# Mutating a minibinder against an AMP-dependent synthetase/ligase domain-containing protein

The target sequence, from a Gammaproteobacteria bacterium: MTMQKTPLLMSRILGRGAVLDPDIEVVTQQADGTHRQTLKQTWDRANRVAHALKNHGIEVGDRIGSFMWNNYYHLELYQGVPSMGAVLHTLNIRLSPADLEYIINHANDRVIFADEDLLPLLEPLGDKIPCVEF

The starting binder, 80 residues long: GDFDISYLDKDEDGNVLLLVKDRDSGREYLALFIGNMVLVRSEKRILLLNPEEVDLSDEEEVEETAMEAVEIAIEFDENN

The site on this AMP-dependent synthetase/ligase domain-containing protein has two parts. One is a largely hydrophobic helical surface, including target L9, M10, I13 and Y78, which the binder's sheet covers. The other is a strand edge, where binder I46 and L48 form backbone hydrogen bonds with target E25, V27 and Q29, close to the target's N70–N71 loop.

All structures here are models, and every effect on binding is computed from them rather than measured. Each mutant is made from the incumbent, meaning the best design so far, and a mutation is kept only if it improves on that design.

## N15Q

Once N15Q is introduced, the predicted interaction stays essentially unaltered. The longer amide on the binder's second strand rests against target L9, which asparagine only grazed. Meanwhile binder D9 loses its salt bridge to target K5 and binder D11 lets go of target T6, so gains and losses may cancel.

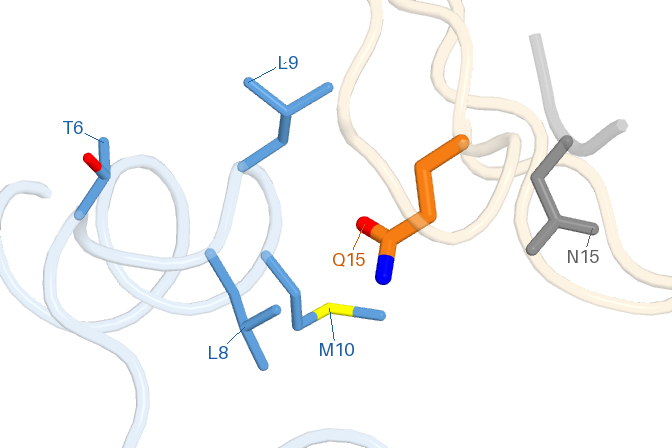
N15Q beside target T6 and L9, with the old side chain gray, the new one orange and target residues blue. These views use one predicted model apiece and draw its polar contacts as dashes; a bond that most other predictions lack is treated as absent in the text.

## D11Y

With D11Y, the binder is expected to bind much as before. On the first strand, aspartate touches target K5, T6 and L9 and hydrogen-bonds to T6. Tyrosine exchanges all that for packing against target R12, which suggests the original contacts are replaceable.

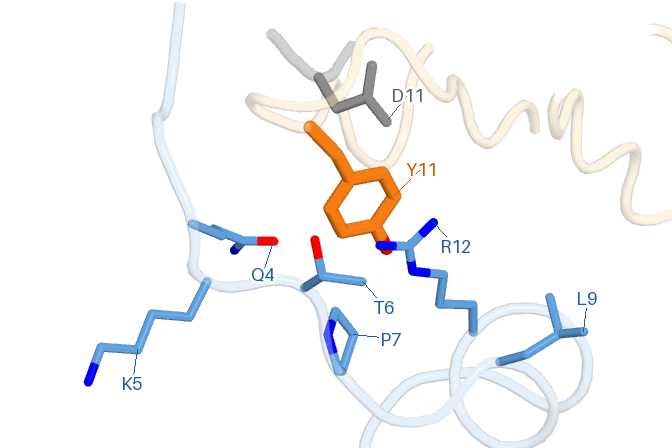
D11Y with target K5, T6, L9 and R12.

## E53D

The modeled complex suggests that E53D does not change binding relative to the incumbent. This loop glutamate only brushes target R94, and the shorter aspartate makes no lasting contact, so there is apparently little to lose.

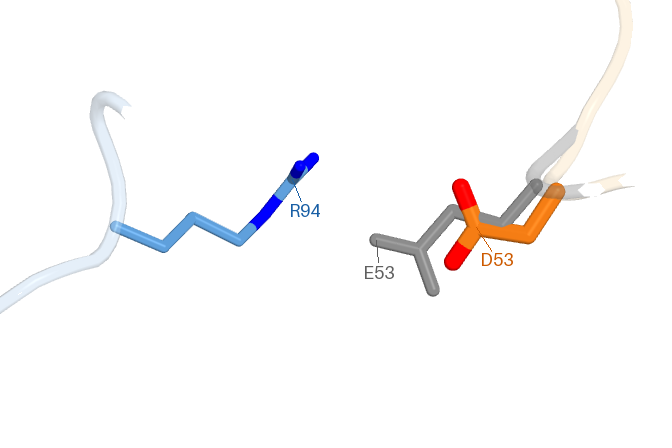
E53D and target R94.

## L48R

Once L48R goes in, the predicted interaction weakens sharply. Leucine, on the fifth strand, lies against target T28, N71 and L75. Arginine keeps the strand pairing and adds hydrogen bonds to the backbone of target N70 and N71, but loses L75. Fitting a long, charged side chain here probably costs more than those bonds repay.

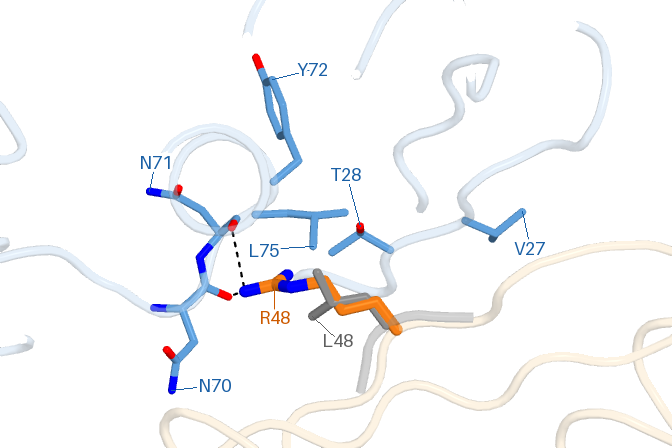
L48R among target T28, N70, N71 and L75.

## L48Q

Carrying L48Q, the binder is predicted to bind more readily, and this mutant becomes the incumbent. Like arginine, glutamine preserves the strand pairing and hydrogen-bonds to the backbone of target N70 and N71. It also keeps leucine's contact with target L75 and adds a hydrogen bond to target T28. The likely lesson is that a neutral amide satisfies these polar groups without arginine's bulk or charge.

Contacts shift elsewhere too: binder L17 and I46 reach target I13, and binder L39 reaches target L75, while binder R41 and N80 lose hydrogen bonds to target L14 and R36, respectively.

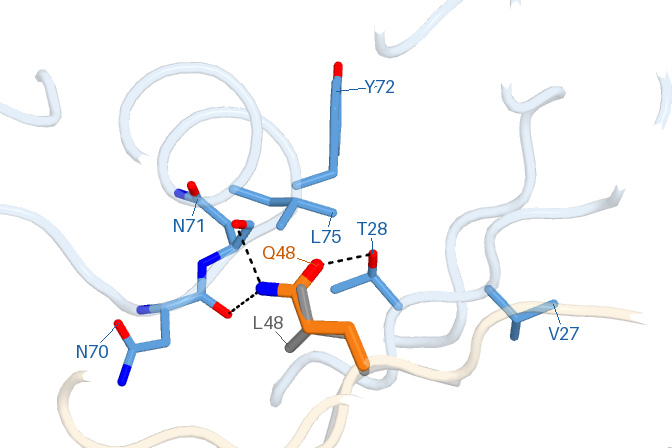
L48Q among target T28, N70, N71 and L75.

## K10V

Modeling suggests that K10V leaves binding level with the L48Q incumbent. In that design, this first-strand lysine only skims target K5 and L9. Valine has no consistent partner, so the side chain seems to matter little.

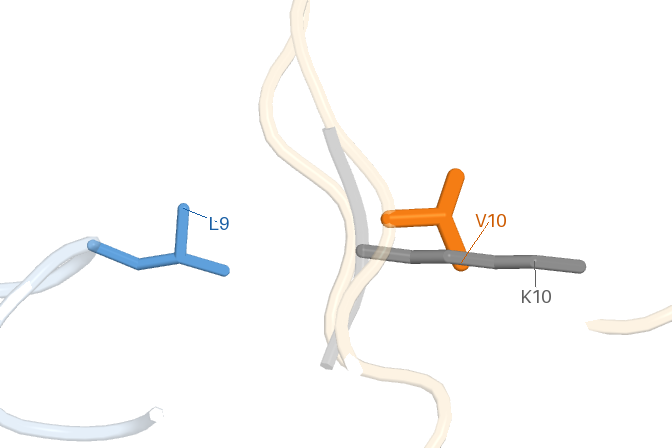
K10V and target L9.

## D9I

With D9I introduced, the computed interaction holds steady. Isoleucine maintains the first strand's packing on target L9 but cannot form aspartate's salt bridge with target K5. Surface ion pairs often contribute little because water competes for both charges, which may apply here.

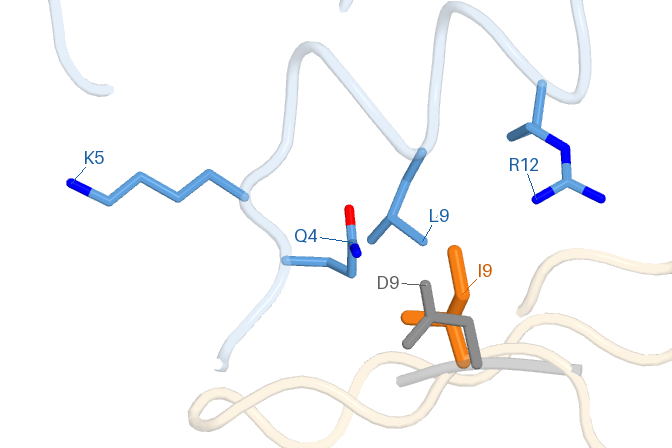
D9I with target K5, L9 and R12.

## M37V

The M37V mutant is expected to bind far less readily. Methionine extends from the fourth strand to target N70 and Y78, whereas the short, branched valine reaches only N70. Losing the packing against that aromatic ring is a plausible cause, perhaps compounded by binder Q48 losing its hydrogen bond to target N71.

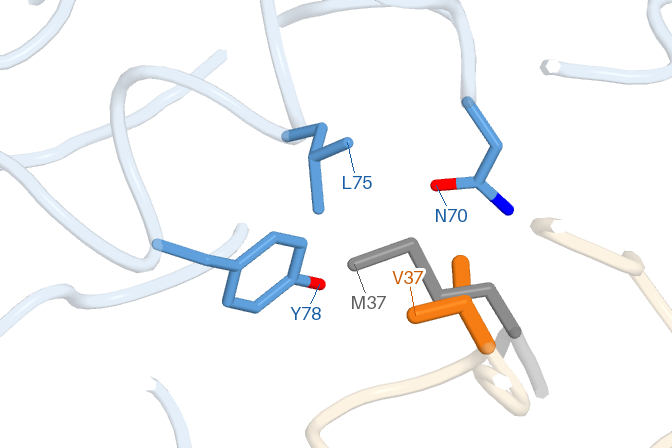
M37V with target N70, L75 and Y78.

## N36L

In the modeled complex, N36L neither tightens nor loosens binding. The incumbent's loop asparagine makes only glancing contact with target N70 and Y78. Leucine does the same, so its added hydrophobic surface seems to go unused.

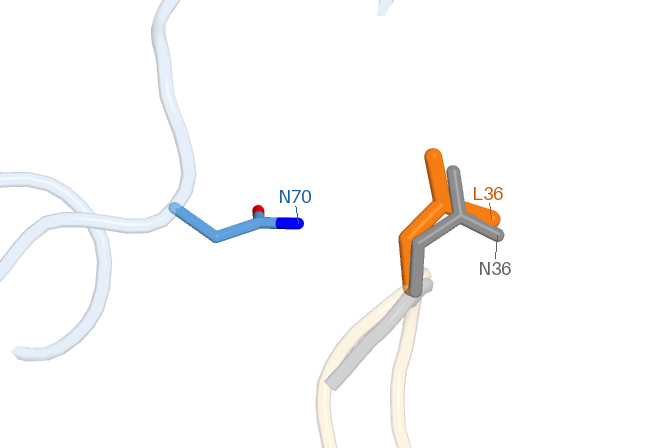
N36L beside target N70.

## G35M

After G35M, the predicted interaction persists much as it was. The loop glycine hardly meets target Y78, while methionine reaches out to target T90. That new contact may be too peripheral to help, or may be offset by binder L17 leaving target I13.

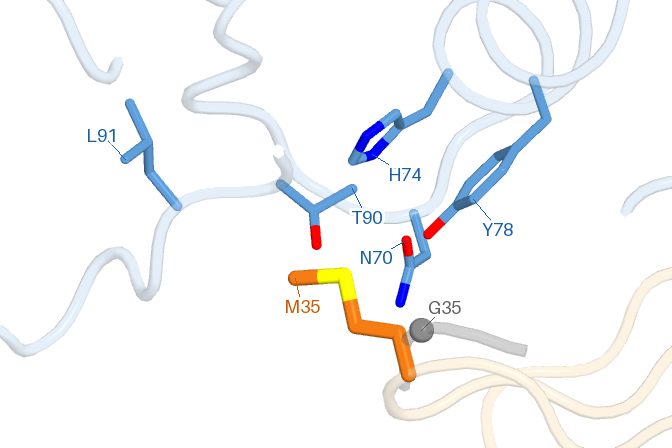
G35M with target N70, Y78 and T90.

## D11P

Given D11P, the binder is predicted to bind as before. Proline gives up aspartate's contacts with target K5, T6 and L9, although binder N15 now settles against L9. Together with D11Y, this argues that the aspartate is dispensable despite looking well connected.

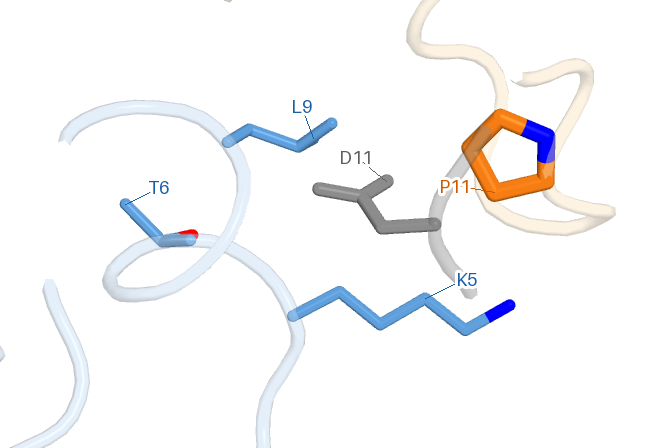
D11P with target K5, T6 and L9.

## D13L

The model indicates that D13L makes no real difference to binding. Aspartate and leucine alike barely reach target T6 from this loop, which probably lies too far out for the change in chemistry to register.

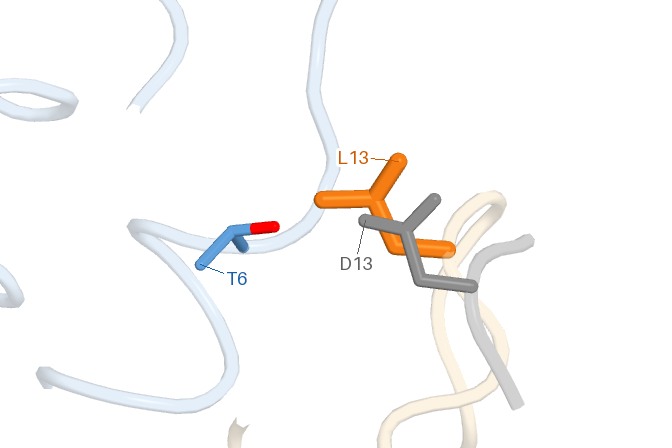
D13L near target T6.

## N50R

Once N50R is in place, the computed interaction remains about the same. Just past the fifth strand, asparagine hydrogen-bonds to the backbone of target Q29 and N70, while arginine leans on target A31 instead. The contacts do not make clear why losing those bonds costs so little.

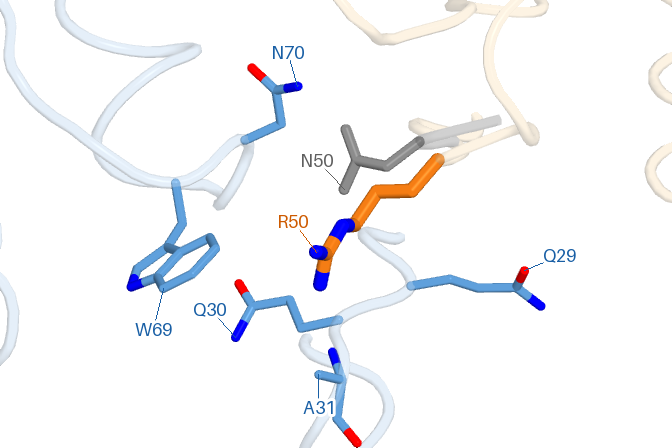
N50R with target Q29, A31 and N70.

## L17W

With L17W, the binder is predicted to bind less readily. Leucine on the second strand fits against L9, R12 and I13 of the target helix, but tryptophan manages only a faint touch on I13. The large, rigid ring presumably cannot settle into the same space, so a bigger residue ends up packing less.

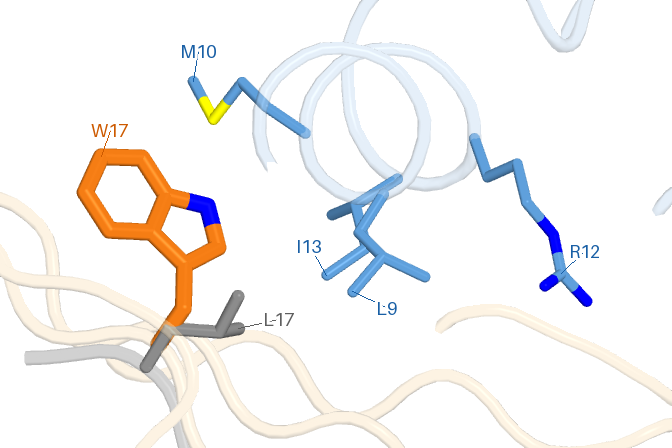
L17W with target L9, R12 and I13.

## R45Y

The modeled complex suggests that R45Y binds on a par with the incumbent. Arginine, at the start of the fifth strand, forms a salt bridge with target E25 but also sits near the positive target R36. Tyrosine still touches E25, and binder K44 gains a backbone hydrogen bond to it. Removing attraction and repulsion together may be roughly an even trade.

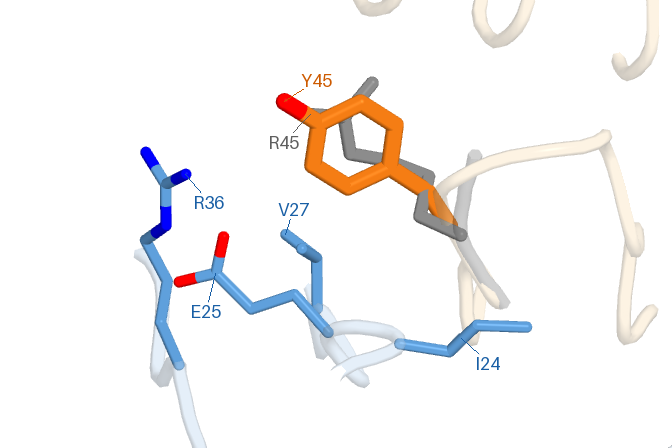
R45Y with target E25, V27 and R36.

## E12V

When E12V is introduced, the predicted interaction is essentially unchanged. The loop glutamate rests on target Q4, and valine finds no stable contact. This fits the tolerance seen at neighboring binder positions.

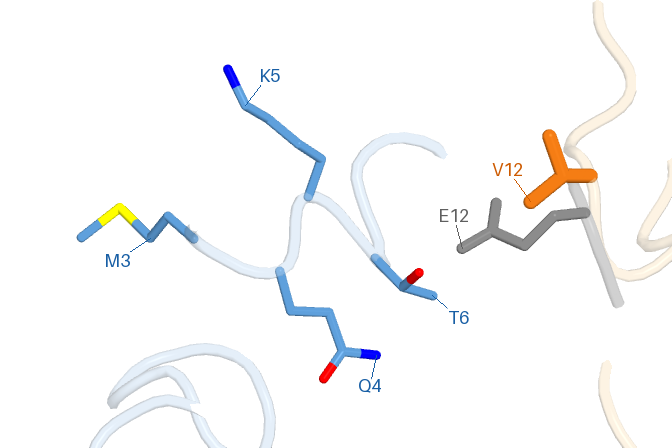
E12V near target Q4, K5 and T6.

## M37F

Bearing M37F, the binder is expected to bind less readily. Phenylalanine retains methionine's contacts with target N70 and Y78 and even adds target L75, so the contacts alone do not explain the drop. Considering valine as well, the position may need both methionine's reach and its flexibility.

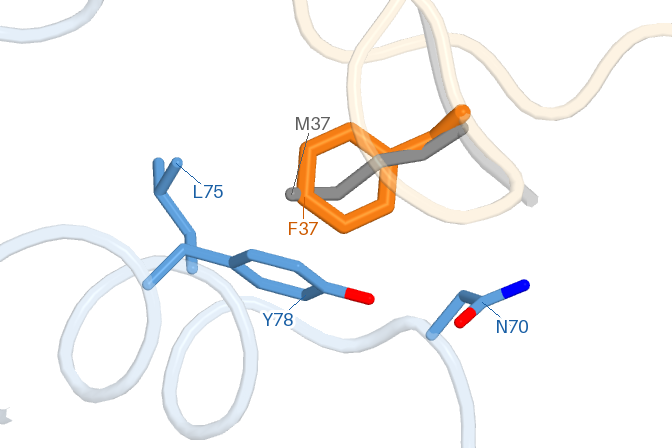
M37F with target N70, L75 and Y78.

## R45T

The modeled complex suggests that R45T tightens binding, so it joins L48Q in the incumbent. Threonine gives up the salt bridge to target E25, removes the like charge near target R36, and packs against target V27. Binder K44 and G35 gain backbone hydrogen bonds to target E25 and N70, respectively.

Tyrosine also removes the charge and brings those backbone bonds without a benefit, so they are unlikely to be the whole explanation. The difference may lie in the V27 contact and in the preference of β-branched threonine for a strand conformation.

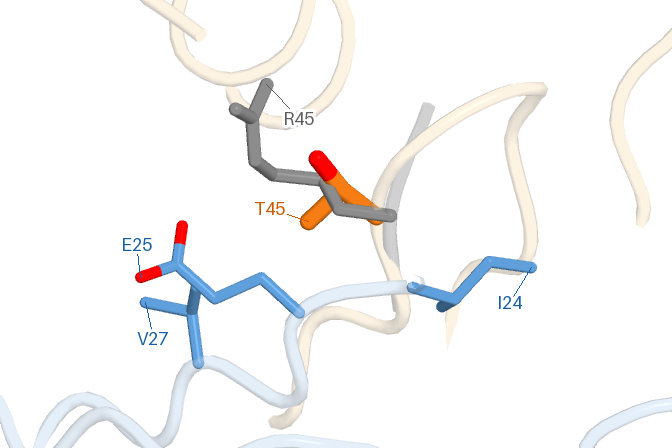
R45T with target I24, E25 and V27.

## What this target wants from a binder

The best design carries L48Q and R45T and is predicted to bind far better than the start: GDFDISYLDKDEDGNVLLLVKDRDSGREYLALFIGNMVLVRSEKTILQLNPEEVDLSDEEEVEETAMEAVEIAIEFDENN

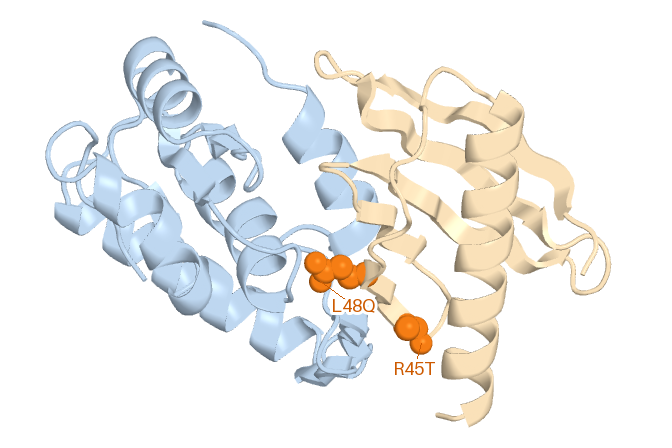
The final complex, with the target pale blue, the binder pale orange and binder T45 and Q48 as orange spheres.

The predictions favor a binder strand paired with target E25, V27 and Q29, with hydrophobic binder I46 tucked against target I13, L14 and V26. Along that strand, they favor a small, strand-friendly threonine at 45 and a neutral glutamine at 48, whose amide reaches target T28 and the N70–N71 backbone.

Over the helical surface, they favor flexible methionine at binder 37, against target Y78, and leucine at binder 17, against target L9 and R12. Binder L32, I34 and L39 complete this hydrophobic face, and binder R41 pairs with target D21, though these positions, like 46, are untested by mutation.

The changes to avoid, according to the models, are arginine at binder 48, valine or phenylalanine at 37, and tryptophan at 17. The mutations tried at binder 9–13, 15, 35, 36, 50 and 53 leave predicted binding about the same, so side-chain fit along the paired strand and the hydrophobic face deserves attention first.